# Antibody loops against a Clostridium ESAT-6-like protein

The target is an ESAT-6-like protein from Clostridium: MDFSVDPCKLREAEALYKESIDTLEDARIAINNSLKELREESWEGKTKDRFFDVVYLDWDKGLGEHIKKIEFLRCILSKVADKMETIESQGEAFGDRL

The starting antibody Fv, numbered sequentially along each chain: VH: QVQLVQSGAEVKKPGSSVKVSCKASGGSSINLIISWVRQAPGQGLEWMGRINFLFNVANYAQKFQGRVTITADKSTSTAYMELSSLRSEDTAVYYCARRSNKSPELDGVFLYWGQGTLVTVSS VL: DIQMTQSPSSVSASVGDRVTITCRASQGISQFLAWYQQTPGKAPKLLIYAASNLLSGVPSRFSGSGSGTDFTLTISSLQPEDFATYYCQQNDRYPLTFGPGTKVDIK

Modelled complex:
Amino acid sequence: MDFSVDPCKLREAEALYKESIDTLEDARIAINNSLKELREESWEGKTKDRFFDVVYLDWDKGLGEHIKKIEFLRCILSKVADKMETIESQGEAFGDRL
Amino acid sequence: QVQLVQSGAEVKKPGSSVKVSCKASGGSSINLIISWVRQAPGQGLEWMGRINFLFNVANYAQKFQGRVTITADKSTSTAYMELSSLRSEDTAVYYCARRSNKSPELDGVFLYWGQGTLVTVSS
Amino acid sequence: DIQMTQSPSSVSASVGDRVTITCRASQGISQFLAWYQQTPGKAPKLLIYAASNLLSGVPSRFSGSGSGTDFTLTISSLQPEDFATYYCQQNDRYPLTFGPGTKVDIK
Repeated sequence: MDFSVDPCKLREAEALYKESIDTLEDARIAINNSLKELREESWEGKTKDRFFDVVYLDWDKGLGEHIKKIEFLRCILSKVADKMETIESQGEAFGDRL
Repeated sequence: QVQLVQSGAEVKKPGSSVKVSCKASGGSSINLIISWVRQAPGQGLEWMGRINFLFNVANYAQKFQGRVTITADKSTSTAYMELSSLRSEDTAVYYCARRSNKSPELDGVFLYWGQGTLVTVSS
Repeated sequence: DIQMTQSPSSVSASVGDRVTITCRASQGISQFLAWYQQTPGKAPKLLIYAASNLLSGVPSRFSGSGSGTDFTLTISSLQPEDFATYYCQQNDRYPLTFGPGTKVDIK
């Protein structure tokens, strides 16, 4: 398969992943703040305990793991873009000598 | 077109608080994030924190944690920065700033700046 | 936190000179570096983002390069309006941090 990877596209994708991580962290904080207020109200019972002790904790942990995966992918994109830019520079220098 | 207009200069005594406003206009409000950056006389730039209007979430540089509060009023597209327990070293020009929404590469990069607000802390 | 340094802290130069300013990050920041120009009494003005992307309307004599930890701003032929202080700023991660600035003065 003939396939060309443009380093500029990789840099744009890296920037998008970085922006997405920042946005997800803010959303996570916003949800935590809203739920902190709800948890502190006099609302009591098994439904409240179940939600905060099980459902919400699972969601928050899961979101944290997804953010880590996005960060790892961002790191990979950065390294691939660096390598592709190096290959292009070496190809241009070689062509100029011919 | 895009404008950030700040409240006027202030003179404060040590130990007091100051609250500076920044009204955003002429741009999209969908992903409005306003940062605050200060500059003491003859000194460099310091990022203090930012607020995400969509989520109403602020983030602060550790140096200012506990003394700065950044809030937003979505209905007026206005951000506020309040700095408490003022000291003479807080004398500075305080800027608000925001990104362009044209590219993710501009996230955390300040294309638009307010005019600055001089806060002078003197006894 | 990512510490940013700049070199030199100041430079005296003449109109027409080539000026090079370097910026170093304490950790890798990929491409996520911006350059600002500030004249006295005014807010900073964005020149370059993502290390090398020249903002529309900024003169072509300005260029940026680098990735990772080492970055440069170059003014190929200094003009009278270029006498200012130049700051680098990383936007890879929070907290956002600026370099200490490089003042370009007329000789």

Every structure here is computed, and every change in binding reflects a model's assessment of the mutant's interface, not a measurement.

## CDR-H2 and the VL loops

Q: What do VH V57K, VL S30R and VL N91S do to the starting design, our reference?

A: They are predicted to destabilize the complex severely. In the reference, VH Val57 rests against target Asp26, Ile29 and Ala30, VL Ser30 hydrogen-bonds to target Glu14 and Ser78, and VL Asn91 makes a backbone hydrogen bond with target Lys18. The mutant cannot be placed reliably, but two long cations may fit poorly where compact residues sat.

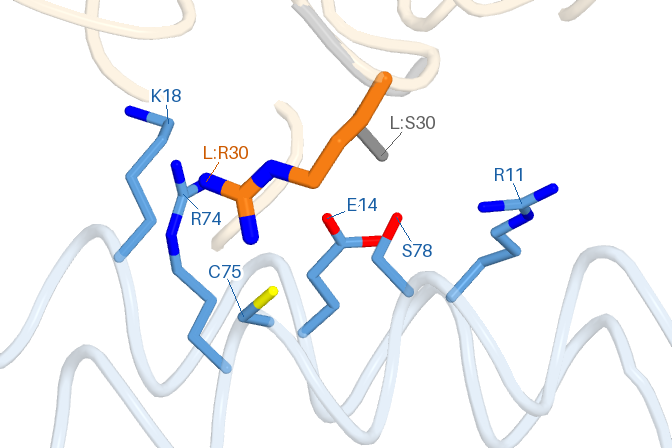
VL S30R overlaid on the earlier pose near target Arg11, Glu14, Arg74 and Ser78, with the old side chain gray, the new one orange and target residues blue. These views use one predicted model apiece and draw its polar contacts as dashes; the discussion ignores those that don't recur across predictions.

Q: How does VH S100D with VL D92S fare?

A: This mutant is a better predicted binder and becomes the reference. VH position 100 has no lasting target contact either way. VL Ser92 gives up a salt bridge to target Arg74 and only grazes Lys18, while VH Asn59 loses its hydrogen bond to target Asp26. These contacts do not explain the gain.

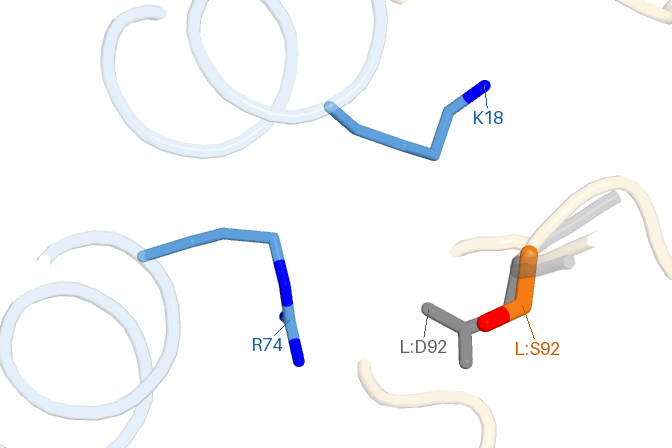
VL D92S beside target Lys18 and Arg74.

Q: What follows from VH F55R, VL F32Y and VL S92V?

A: The combination is computed to be highly unfavorable, with no dependable pose. VH Phe55 ordinarily covers target Thr23, Asp26, Ala27 and Ala30, and VL Phe32 covers target Glu14, Ala15 and Lys18, whereas VL Ser92 makes little contact. Arginine may be a poor substitute for a ring lying over alanines.

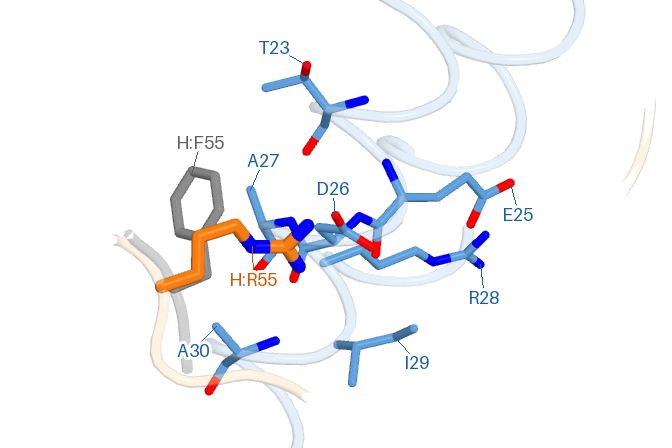
VH F55R superimposed on the earlier pose near target Thr23, Asp26, Ala27 and Ala30.

Q: What about VH F55L with VH P104Y?

A: The result is a poorer predicted binder. VH Leu55 keeps target Asp26 and Ala27 but no longer reaches Thr23 or Ala30. VH Tyr104 keeps target Ala15 and Leu16 but lacks proline's contact with Glu19. Either loss of coverage could be responsible.

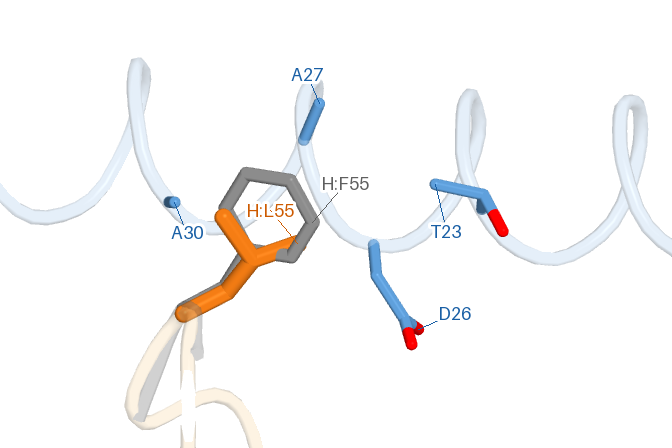
VH F55L against target Thr23, Asp26, Ala27 and Ala30.

## The loops facing the target's charged residues

Q: What happens with VH D107E and VL Y94D?

A: They are predicted to be strongly deleterious, and no convincing pose emerges. In the reference, VH Asp107 pairs with target Lys18 but lies near the acidic Glu19 and Asp22, and VL Tyr94 leans on that same Asp22. Lengthening one acid and adding another plausibly increases repulsion.

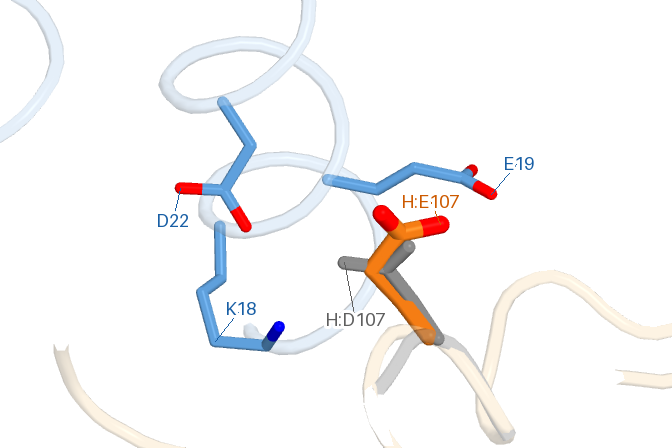
VH D107E laid over the earlier pose near target Lys18, Glu19 and Asp22.

Q: What is the effect of VH E105R with VL Q31E?

A: The pair is predicted to be neutral and is not kept. VH Arg105 removes a like-charge pairing with target Glu12 and touches both Glu12 and Ala15. VL Glu31 trades glutamine's hydrogen bond to the target Arg11 backbone for a salt bridge with that residue. Better-matched charges bring no net predicted gain here.

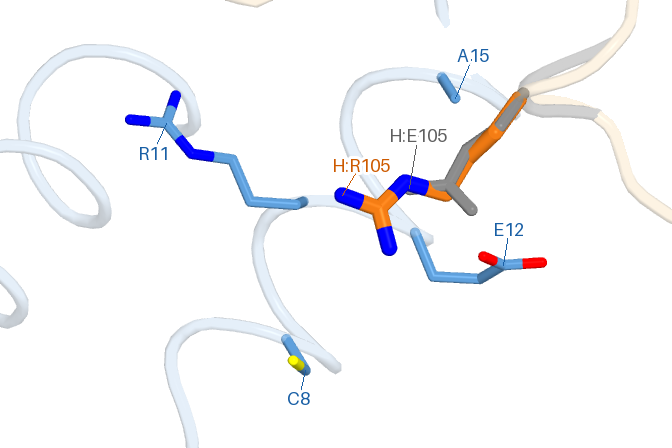
VH E105R near target Arg11, Glu12 and Ala15.

Q: How do VH R50K and VL F32L compare with the reference?

A: They make a much poorer predicted binder. VH Lys50 preserves arginine's salt bridge to target Asp26. VL Leu32, however, only brushes target Glu14, Lys18 and Arg74, and VH Glu105 loses contact with target Ala15. The missing ring is the likelier cause, though the lysine may contribute.

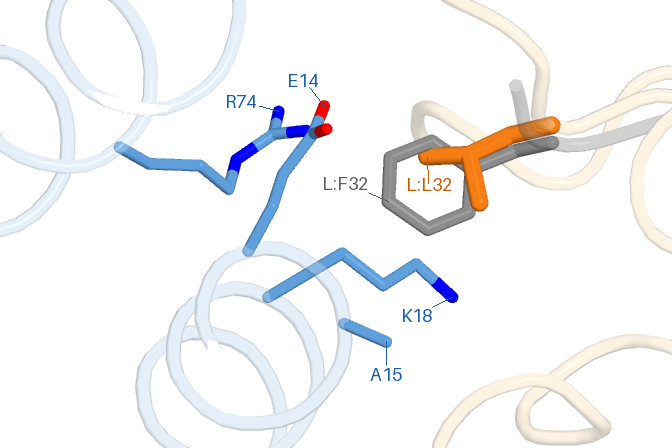
VL F32L among target Glu14, Ala15, Lys18 and Arg74.

Q: What comes of VH N52M, VH V57Y and VL Y94N?

A: A large destabilization is predicted, leaving the pose uncertain. Methionine cannot reproduce the hydrogen bond from VH Asn52 to target Asp26, and tyrosine may crowd VH Val57's place beside target Ile29 and Ala30. The VL swap also removes the ring next to target Asp22. Their shares cannot be separated.

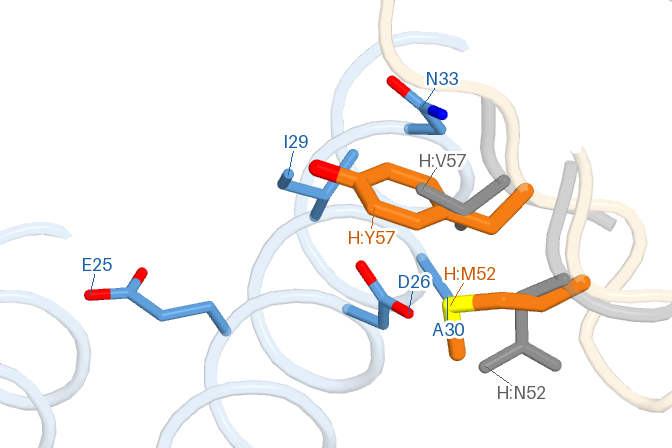
VH V57Y and N52M overlaid on the earlier pose near target Asp26, Ile29 and Ala30.

## CDR-H3 and neighboring loops

Q: What do VH P104S and VH D107N do?

A: They are predicted to stabilize the complex, and both enter the reference. VH Ser104 retains proline's contacts with target Ala15, Leu16 and Glu19 and adds a hydrogen bond to Glu19. VH Asn107 gives up the salt bridge to target Lys18, but sheds its charge beside Glu19 and Asp22 and hydrogen-bonds to Asp22. Neutral hydrogen-bond donors seem to suit this acidic patch.

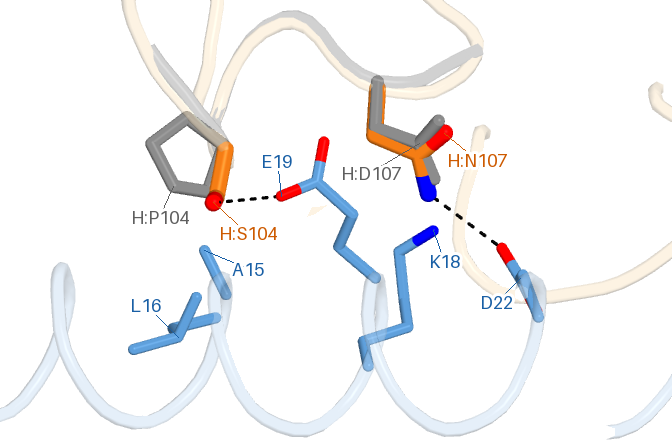
VH P104S and D107N facing target Ala15, Leu16, Lys18, Glu19 and Asp22.

Q: How does the mutant with VH E105L, VL N91G and VL S92Y fare?

A: It is computed to be favorable, so all three swaps carry forward. VH Leu105 lies against target Glu12 and Ala15 without glutamate's repulsive charge. VL Gly91 loses its backbone hydrogen bond to target Lys18, but VL Tyr92 makes one instead. Where serine hardly reached the target, tyrosine also nestles against Lys18 and Arg74 and hydrogen-bonds to Arg74. Relieved repulsion and fuller packing may both help.

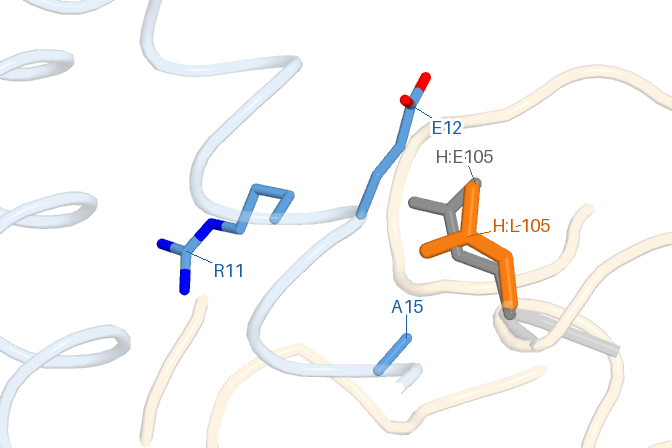
VH E105L beside target Arg11, Glu12 and Ala15.

Q: What happens with VH R50E and VH R99D?

A: This mutant is a far poorer predicted binder, with no trustworthy pose. VH Arg50 and Arg99 form salt bridges with target Asp26 and Glu19, respectively. Reversing both charges presumably turns two attractions into repulsions.

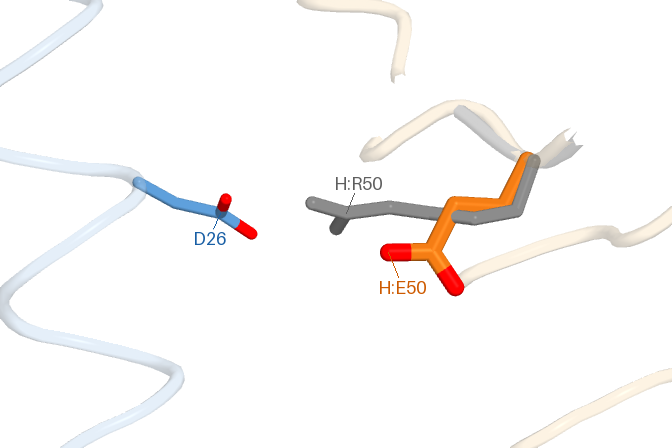
VH R50E superimposed on the earlier pose beside target Asp26.

## CDR-L1 and the VH loops

Q: What is the outcome of VH F55P, VH V57A and VL F32H?

A: The set is predicted to be deleterious. VH Pro55 and Ala57 both lose target Ala30, and the proline also misses Thr23. VL His32 keeps phenylalanine's contacts and adds a hydrogen bond to target Glu14, but VL Ser30 and Gln31 lose hydrogen bonds to target Glu14 and Arg11, respectively. One new bond apparently cannot offset these losses.

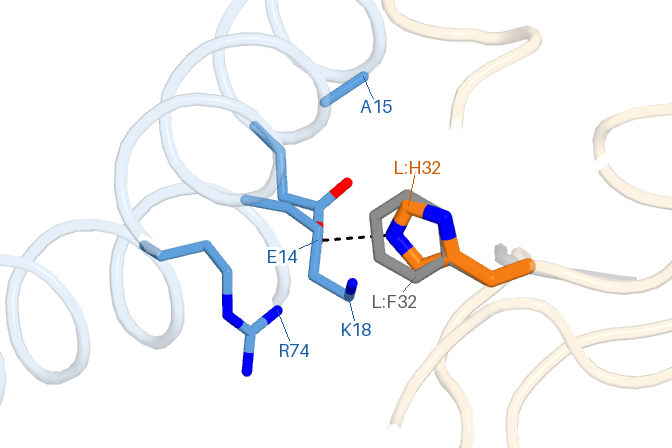
VL F32H near target Glu14, Ala15, Lys18 and Arg74.

Q: What if VH S104P and VL Y92D restore two starting residues?

A: Together they are computed to be unfavorable. VH Pro104 touches the same target residues as serine but cannot donate a hydrogen bond to Glu19. VL Asp92 regains the salt bridge to target Arg74 while losing tyrosine's packing on it and Lys18. The ion pair seems insufficient compensation.

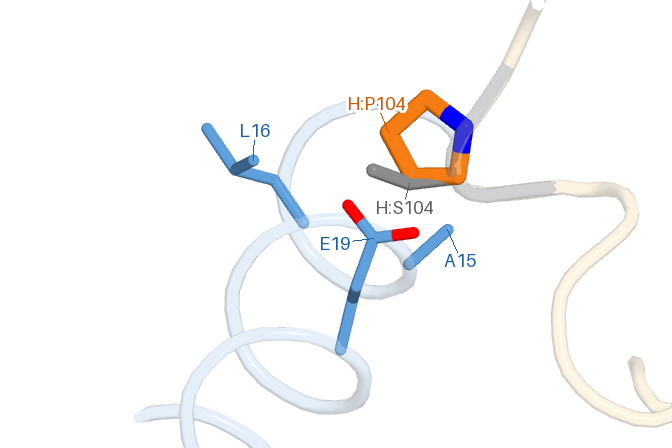
VH S104P against target Ala15, Leu16 and Glu19.

Q: How do two isoleucines, VH L105I and VL F32I, perform?

A: They are predicted to destabilize the complex. VH Ile105 keeps target Ala15 but loses Glu12, and VL Ile32 only skims target Glu14 and Lys18. VL Gln31 also leaves target Glu14 and finds other hydrogen bonds. Shape appears to matter as well as hydrophobicity.

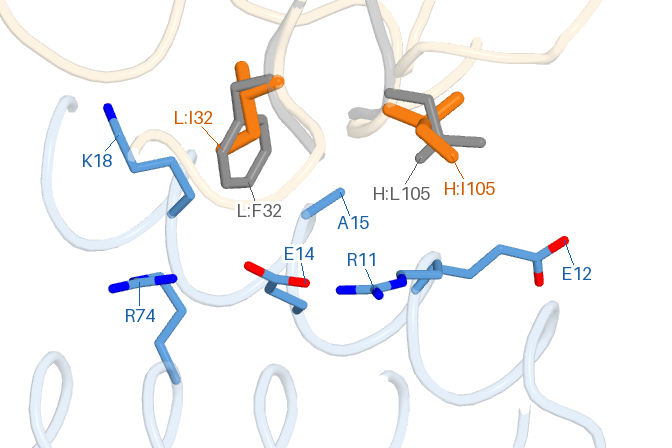
VL F32I and VH L105I near target Glu12, Glu14, Ala15 and Lys18.

Q: What about VH F55M with VL F32V?

A: A poorer predicted binder results. VH Met55, like leucine and proline before it, reaches only target Asp26 and Ala27. VL Val32 has no persistent target contact, and VL Gln31 loses its hydrogen bonds to target Arg11 and Glu14. Neither replacement covers the helical surface as a phenyl ring does.

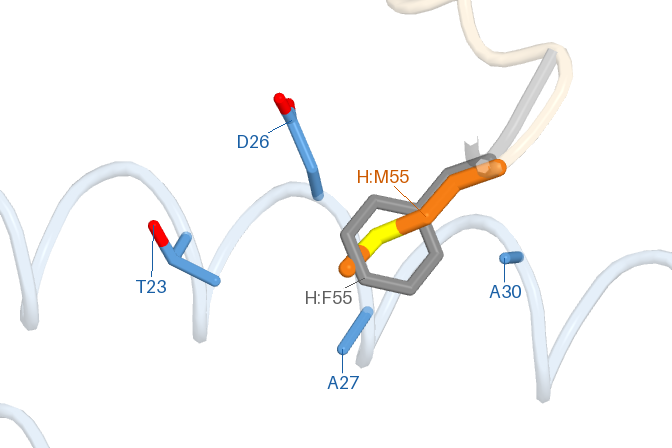
VH F55M beside target Thr23, Asp26, Ala27 and Ala30.

## The loops around target Lys18 and Glu19

Q: What do VH S104P, VH N107P and VL Y92D do together?

A: Their predicted effect is deleterious. VH Pro104 now touches only target Leu16, and VH Pro107 meets target Lys18 instead of Glu19 and Asp22, so both positions lose their hydrogen bonds to the acids. VL Asp92 again exchanges tyrosine's packing for a salt bridge to target Arg74. The other two swaps were already unfavorable together, so any cost of VH N107P is unclear.

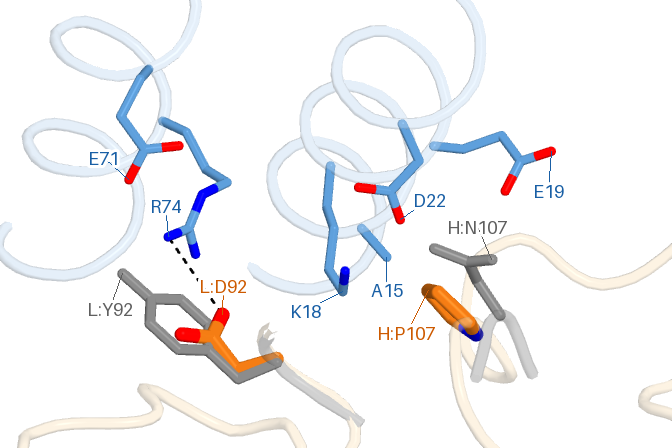
VL Y92D and VH N107P near target Lys18, Glu19, Asp22 and Arg74.

Q: How do two histidines, VH N52H and VH S104H, fare?

A: They are predicted to be neutral, and the reference stays. VH His104 reproduces serine's contacts, including the hydrogen bond to target Glu19, and VH Asn31 gains a bond to the same acid. VH His52 loses asparagine's hydrogen bond to target Asp26 and hardly contacts it. That bond may be dispensable, or the changes may cancel.

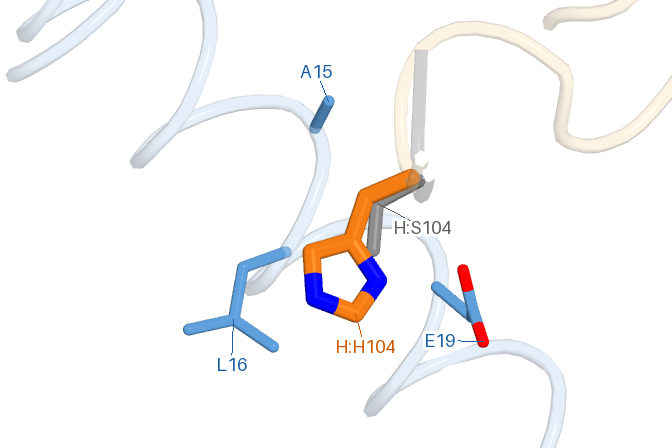
VH S104H facing target Ala15, Leu16 and Glu19.

Q: What follows from VH L105T and VL F32Y?

A: This mutant is computed to be unfavorable. VH Thr105 and VL Tyr32 both lose contact with target Ala15. The tyrosine gains a hydrogen bond to target Glu14, but VL Gln31 loses its own to Glu14 and Arg11. Uncovering the alanine or disturbing CDR-L1 could account for the drop.

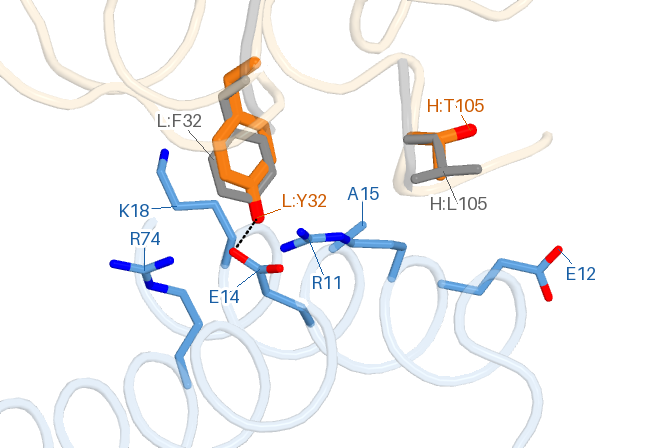
VL F32Y and VH L105T near target Arg11, Glu12, Glu14, Ala15 and Lys18.

## The interface as a whole

The best design carries VH S100D, P104S, E105L and D107N with VL N91G and D92Y. It is a far better predicted binder than the start, although its modelled interface is only moderately certain.

Its sequence is: VH: QVQLVQSGAEVKKPGSSVKVSCKASGGSSINLIISWVRQAPGQGLEWMGRINFLFNVANYAQKFQGRVTITADKSTSTAYMELSSLRSEDTAVYYCARRDNKSSLLNGVFLYWGQGTLVTVSS VL: DIQMTQSPSSVSASVGDRVTITCRASQGISQFLAWYQQTPGKAPKLLIYAASNLLSGVPSRFSGSGSGTDFTLTISSLQPEDFATYYCQQGYRYPLTFGPGTKVDIK

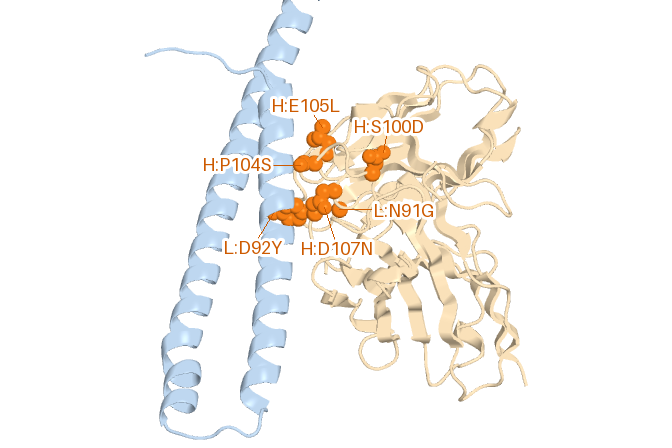
The whole final complex, with the target pale blue, the binder pale orange and side chains that differ from the start as orange spheres.

The predictions favor two phenylalanines lying on the target's helical surface: VH Phe55 over target Thr23, Asp26, Ala27 and Ala30, and VL Phe32 over target Glu14, Ala15 and Lys18. Every mutant replacing either is a poorer predicted binder, though each also carries other swaps. Alongside them, the favored design keeps a compact hydrophobic residue at VH 57, and VL Ser30 and Gln31 as hydrogen-bond partners for target Glu14.

Facing target Glu19, Asp22 and Asp26, the predictions favor arginines at VH 50 and 99 and neutral donors at VH 104 and 107: serine or perhaps histidine at the first, asparagine at the second. They also favor leucine at VH 105 over target Ala15, and tyrosine at VL 92 against target Lys18 and Arg74.

They argue against acids facing the acidic patch, prolines in place of the CDR-H3 donors, and shrinking or charging the side chains that cover the target's alanines. Since the swaps come in groups, these preferences are inferences from combinations.